Recognition of a MobA-like protein by an antibody Fv

The starting design was an antibody Fv of 227 residues, set against a MobA-like NTP transferase domain-containing protein from unclassified Euryarchaeota. All structures and all shifts in binding were computed predictions, unconfirmed by experiment.

Target: MSCTCVILAGGTSFRMKEDKALLFDNVNQLNQRLTDLGFTTVIACGNKNRVDLFDGNCIPDPSDADSLSDVIRFFVNSTEGEIQFFPCDMYLLSAESIQSILNQLPGIPVDHNGREQYTLARTHSGWIPSKQTTLRELFATFPRNDMGEHGIELMNFNHPDQLEVLSKLNR

Starting design: VH: EVQLVESGGGLVQPGGSLRLSCAASGFTDDNYYIHWVRQAPGKGLEWVASIYASQDLTYYADSVKGRFTISADTSKNTAYLQMNSLRAEDTAVYYCARATVLDNRAMRYWGQGTLVTVSS VL: DIQMTQSPSSLSASVGDRVTITCRASQSILNLLAWYQQKPGKAPKLLIYSAFRLQSGVPSRFSGSRSGTDFTLTISSLQPEDFATYYCQQTNRKHQTFGQGTKVEIK

Predicted complex (target, then binder):
Amino acid sequence: MSCTCVILAGGTSFRMKEDKALLFDNVNQLNQRLTDLGFTTVIACGNKNRVDLFDGNCIPDPSDADSLSDVIRFFVNSTEGEIQFFPCDMYLLSAESIQSILNQLPGIPVDHNGREQYTLARTHSGWIPSKQTTLRELFATFPRNDMGEHGIELMNFNHPDQLEVLSKLNR
Amino acid sequence: EVQLVESGGGLVQPGGSLRLSCAASGFTDDNYYIHWVRQAPGKGLEWVASIYASQDLTYYADSVKGRFTISADTSKNTAYLQMNSLRAEDTAVYYCARATVLDNRAMRYWGQGTLVTVSS
Amino acid sequence: DIQMTQSPSSLSASVGDRVTITCRASQSILNLLAWYQQKPGKAPKLLIYSAFRLQSGVPSRFSGSRSGTDFTLTISSLQPEDFATYYCQQTNRKHQTFGQGTKVEIK
Repeated sequence: MSCTCVILAGGTSFRMKEDKALLFDNVNQLNQRLTDLGFTTVIACGNKNRVDLFDGNCIPDPSDADSLSDVIRFFVNSTEGEIQFFPCDMYLLSAESIQSILNQLPGIPVDHNGREQYTLARTHSGWIPSKQTTLRELFATFPRNDMGEHGIELMNFNHPDQLEVLSKLNR
Repeated sequence: EVQLVESGGGLVQPGGSLRLSCAASGFTDDNYYIHWVRQAPGKGLEWVASIYASQDLTYYADSVKGRFTISADTSKNTAYLQMNSLRAEDTAVYYCARATVLDNRAMRYWGQGTLVTVSS
Repeated sequence: DIQMTQSPSSLSASVGDRVTITCRASQSILNLLAWYQQKPGKAPKLLIYSAFRLQSGVPSRFSGSRSGTDFTLTISSLQPEDFATYYCQQTNRKHQTFGQGTKVEIK
């Protein structure tokens, strides 16, 4: 059973306009790594005026999507296979951590601080997602995956000040 | 049992117009691409135009831009190619093809084609 | 536009032979490449997408590979029904392009 990778590059990064070039480089680098590993990839680009923003298969959100849960359901319902989601703003993700995420069993990875990282979810084949609006409720029944030493790289930053703090921690 | 059927081909003079239709049946997905691809007699495949139907996003080859218009009527499960200012080099079999959003625009389903001949 | 250079333009092979067809992109297309089979008088049929992924119902003797911008379609053991013309297609850009085709003739 093959896995499709979906990079969530929609509205979660819009409020960081000054980081547009960083976002673009991170999405392109991640997509390049995933395609070099042989995965089918999709970039969920949010608004349809962003379909030309990235190289690759950019798919706008469904016109009736009101939440990230709606976007996730849309992609899950587009295949019977597994999906590995990636957020667009995880700047510390090494090649080793990406491989660890790709090797996880269906579930929700947990970062170094014990936070559940729903935008790194691995879905199982044939999953029928609920209509819940929060990601926590959407993935309530998924097992949680301990990512060990890779947990620090799973920290999700979408603000310039937090990005600077993350850079200092990464020394 | 999914099917795409093209229609509307025929003989037309240079400078004339034709409208091709691509009728779809058996599909349940509302989020798809429709592509038009043509093949001149004895030649290879040439992409012509694409539409992402639910978002009305359209794309055209440079050779047809400004002359051809792709559209879709999702309520009729039909896509169209309006061809204006036709030239002899537009002579070809025109195929419609369909892709899902996870197909990376690869053309999973094809019709049988409709012949367009542009000749005096 | 991205040019797709396909080779050879034709080949002859015997039933049971391993056949390889190559396609080179003029610039990076990631793995956004598809392979099609077309028999005379018929529409093309998708064989492989995302450079590696076998379309449902396509025999496992067909496979795809990638090295940089070079892509290969392999038929591991040619069968009589594989007589056809094969096309690659890049799908990385909205302006899609096909290779010129490779005609496979069975001796």

Residues are numbered sequentially along each chain, not by an antibody scheme. Both chains met the target loop running from F54 to S63. The heavy chain covered target N57, I59 and P60 and reached the helix bearing F74. The light chain lay against target T35, G38 to T40 and G56, and formed salt bridges with target D36, D52 and D55. Each mutant was built on, and compared with, the best design so far, called the incumbent.

1. Light N31F replaced a CDR-L1 asparagine that rested against target T35 and hydrogen-bonded to the backbone of target F39. The predicted effect on binding was a large reduction. The mutant could not be placed on the target with confidence, so its contacts were unknown. The ring could not have kept the hydrogen bond and may have been too bulky.

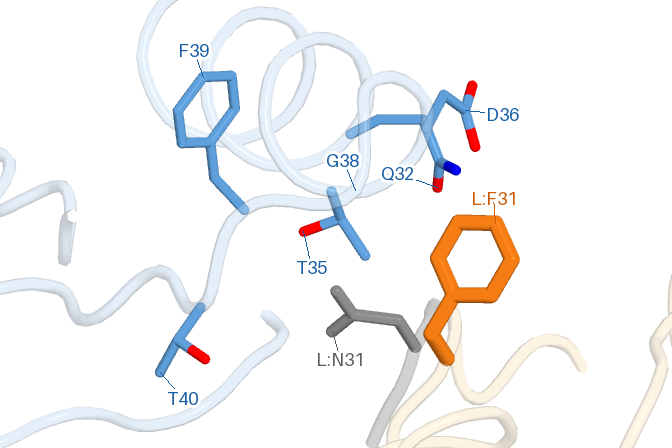
Light N31F, with the old side chain in gray, the new in orange, and target Q32, T35, D36 and G38 to T40 in blue. Here and below, any dashes link polar atoms that lie close in one sampled model; the discussion ignores those that don't recur across predictions.

2. Light R93Q removed the charge of a CDR-L3 arginine paired with target D55. In a word, the predicted result was neutral. Glutamine found no lasting contact, which suggested that the salt bridge had contributed little, as is common for ion pairs open to water.

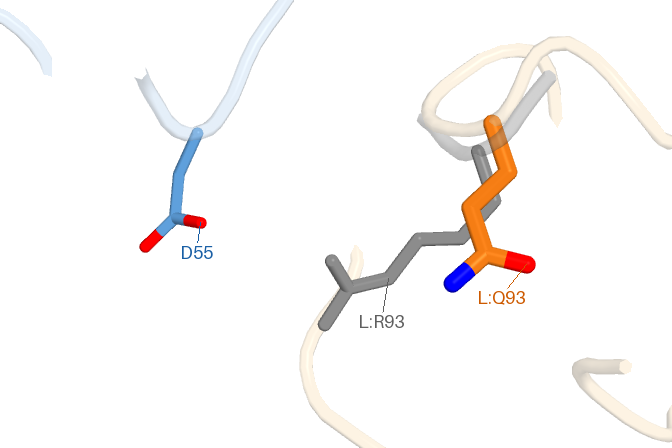
Light R93Q beside target D55.

3. Light K94I altered the next residue, a lysine salt-bridged to target D52. The mutant looked neither better nor worse than the incumbent in predicted binding. Isoleucine lay against D52 and hydrogen-bonded to it through its own backbone, while heavy Q55 shifted toward target P62 and S63. Either this charge was also dispensable or the new contacts made up for it.

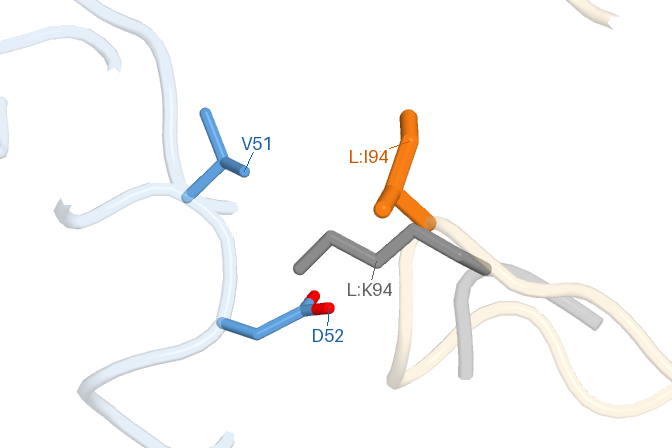
Light K94I with target V51 and D52.

4. Light L32M exchanged a CDR-L1 leucine that sat against target G56. The change merited attention because it improved predicted binding, and the mutant became the incumbent. Methionine kept the G56 contact and also reached target N57. Its flexible, unbranched chain probably followed the loop surface more closely.

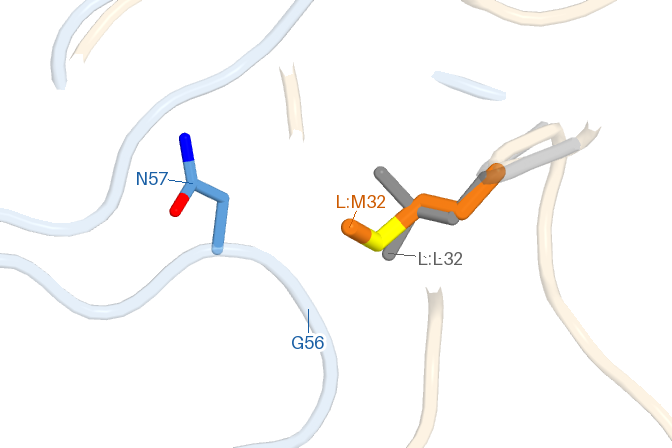
Light L32M with target G56 and N57.

5. Light N31L replaced the asparagine that, in the new incumbent, touched target T35 and hydrogen-bonded to the backbones of both T35 and F39. The effect on computed binding was a reduction. Leucine made contact with target T35 and G38 but formed neither bond. Since the two side chains are similar in size, loss of the amide was the likely cause.

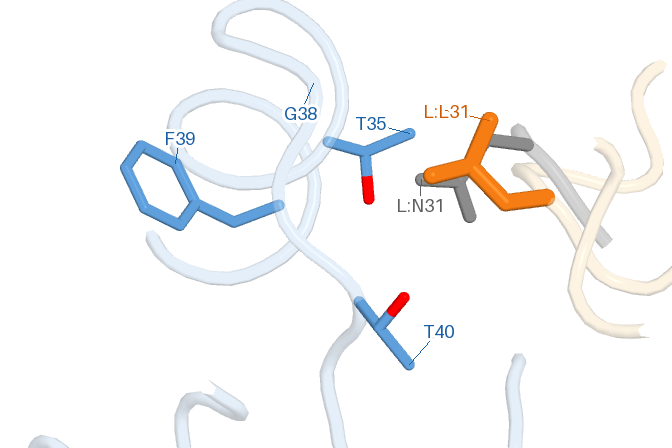
Light N31L with target T35, G38, F39 and T40.

6. Heavy N104L changed a CDR-H3 asparagine that hydrogen-bonded to target N57. The prediction, in a word, was worse. Leucine settled against target N57 and I59, and light N92 and R93 added contacts with target G56 and D55. The extra packing apparently did not repay depriving N57 of a polar partner.

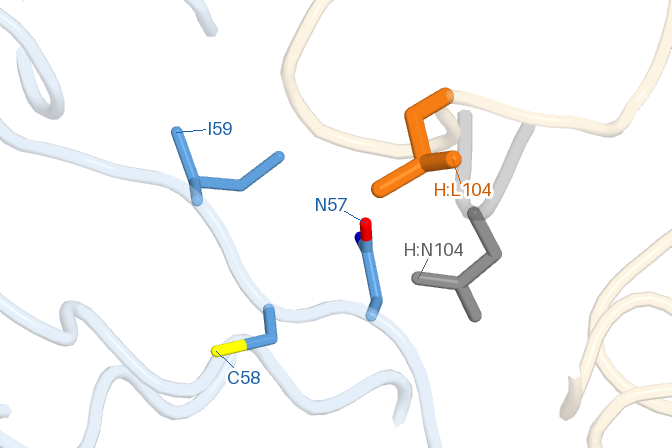
Heavy N104L with target N57, C58 and I59, the old binder overlaid on the new pose.

7. Light N31T put a short hydroxyl-bearing side chain in place of the amide bonded to target T35 and F39. As modelled, this mutant looked like a far worse binder than the incumbent. Threonine still touched T35 but made neither hydrogen bond. Polarity alone seemed insufficient without the reach and geometry of asparagine.

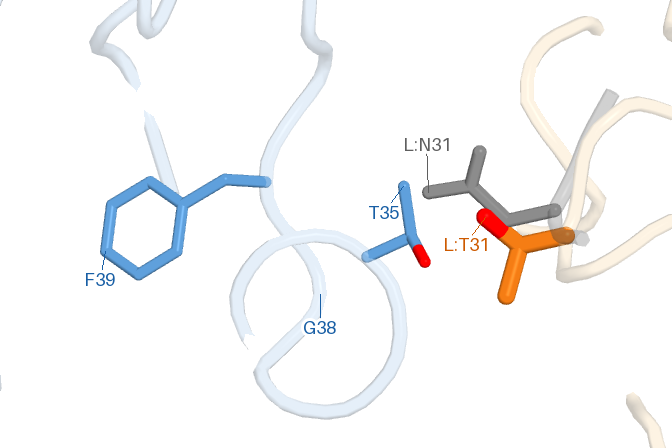
Light N31T with target T35, G38 and F39.

8. Light N31V set valine at the same site, facing target T35 and F39. It was notable for sharply impairing predicted binding. Valine retained only the T35 packing. Contacts shifted elsewhere, with some gained and others lost, including the bond from light S50 to target T40. Valine and threonine both fared worse than leucine, so branching next to the backbone may have added a penalty.

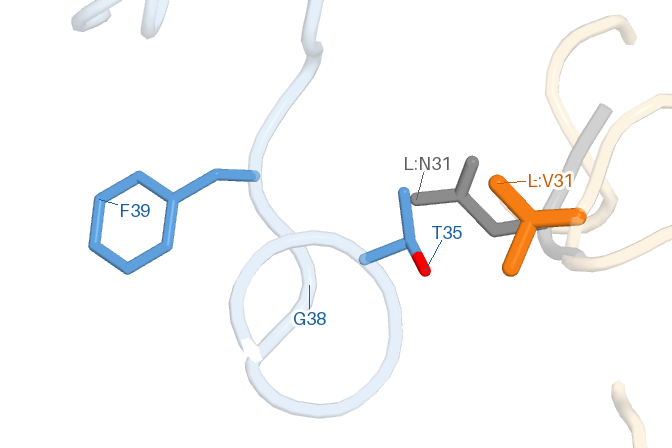
Light N31V with target T35, G38 and F39.

9. Light N31F was tried again, now beside light M32, replacing the asparagine bonded to target T35 and F39. Judged against the incumbent, the predicted effect on binding was a large reduction. Again no reliable placement emerged, suggesting that the neighboring methionine had done nothing to accommodate the ring.

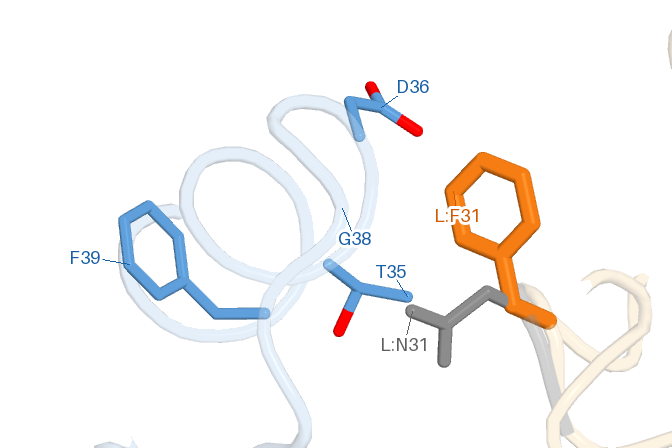
Light N31F with target T35, D36, G38 and F39.

10. Light N92F replaced a CDR-L3 asparagine that hydrogen-bonded to the backbone of target G56. In a word, predicted binding was better, and the change joined light L32M in the incumbent. Phenylalanine lay against target D55 while its main chain bonded to that of G56, and light K94 gained contact with target V51. The site probably benefited from added packing while still holding G56 by a hydrogen bond.

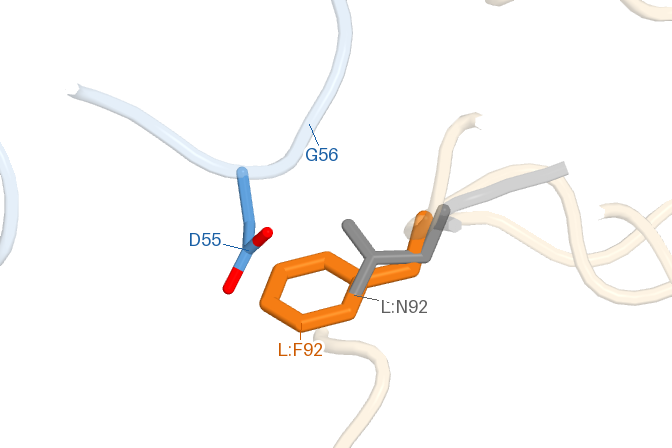
Light N92F with target D55 and G56.

11. Heavy V101I enlarged a CDR-H3 valine that touched target I59 and F74 and bonded through its backbone to target N57. The mutant looked about equal to the incumbent in computed binding. Isoleucine kept those contacts and reached target F75 and S78, while the light chain gained one contact and lost another. The patch seemed to have room for an extra carbon without rewarding it.

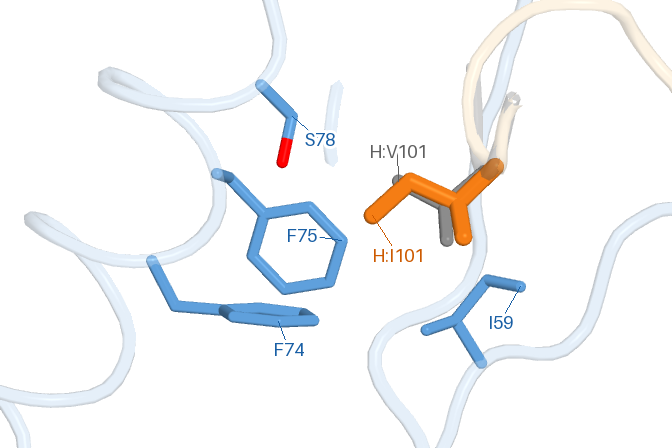
Heavy V101I with target I59, F74, F75 and S78.

12. Heavy D103G removed a CDR-H3 side chain that only grazed target N57. It was of interest for leaving predicted binding essentially unmoved. Glycine was just as marginal to the interface, so the aspartate was probably dispensable. Elsewhere heavy Y52, Q55 and Y59 gained contacts with target I59, K48 and D52, respectively, to no evident benefit.

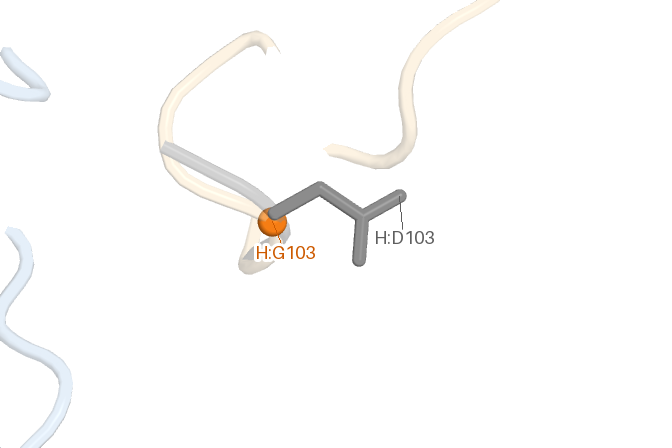
Heavy D103G, with no target residue near enough to be drawn.

13. Light F52W enlarged a CDR-L2 ring lying on target G38. The effect on predicted binding was neutral. Tryptophan kept the packing and hydrogen-bonded to the G38 backbone, and light R53 bonded to the backbone of target C3. These bonds may merely have replaced ones made with water.

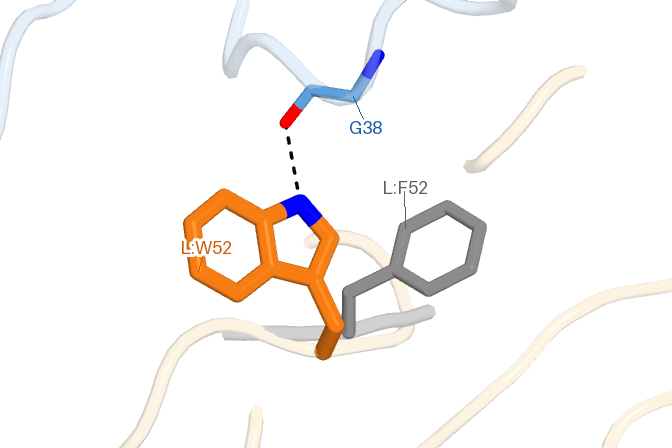
Light F52W beside target G38.

14. Heavy Y33W replaced a CDR-H1 tyrosine resting against target I59. Summed up in a word, the prediction was better, and the mutant became the incumbent. Tryptophan itself scarcely reached I59, while heavy Y52 met that residue, heavy Q55 met target K48, and heavy Y59 hydrogen-bonded to target D52. The same three contacts had appeared with the neutral heavy D103G, so they did not by themselves explain the gain.

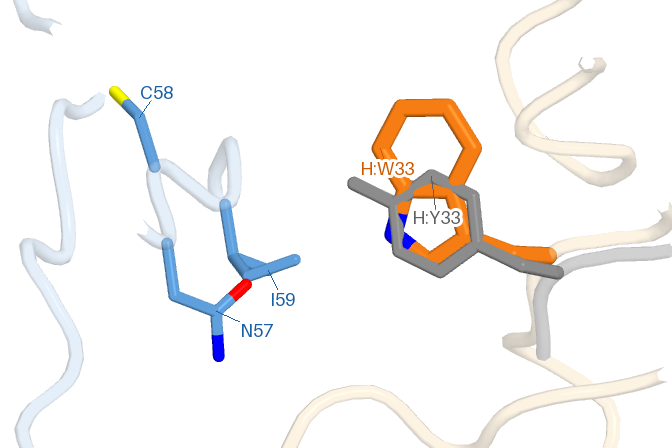
Heavy Y33W with target N57, C58 and I59.

The best design overall carried light L32M, light N92F and heavy Y33W. It was predicted to bind far better than the starting design, and its interface was modelled with confidence.

Final design: VH: EVQLVESGGGLVQPGGSLRLSCAASGFTDDNYWIHWVRQAPGKGLEWVASIYASQDLTYYADSVKGRFTISADTSKNTAYLQMNSLRAEDTAVYYCARATVLDNRAMRYWGQGTLVTVSS VL: DIQMTQSPSSLSASVGDRVTITCRASQSILNMLAWYQQKPGKAPKLLIYSAFRLQSGVPSRFSGSRSGTDFTLTISSLQPEDFATYYCQQTFRKHQTFGQGTKVEIK

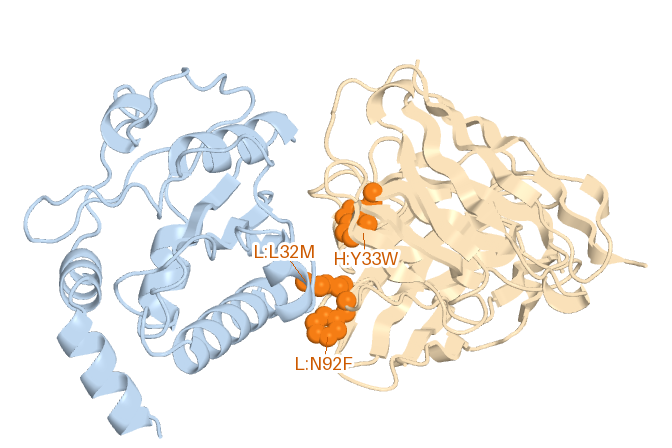
The final complex, with the target pale blue, the binder pale orange, and side chains that differ from the start as orange spheres.

The predictions favored a binder that kept its well-placed amides. Light position 31 called for asparagine, bonded to the backbones of target T35 and F39, and heavy 104 did better with asparagine than leucine beside target N57. Along target D55 to N57, they favored a flexible methionine at light 32 and an aromatic ring at light 92, and near target I59 they favored tryptophan at heavy 33. Heavy Y52, L57 and L102 supplied further packing but were never varied, while heavy 101 accepted valine or isoleucine.

The charges at light 93, light 94 and heavy 103 could each be removed singly at little predicted cost, and a larger ring at light 52 brought no clear advantage. The changes to avoid were those that gave up an asparagine's hydrogen bonds with nothing to replace them, above all phenylalanine, threonine or valine at light 31.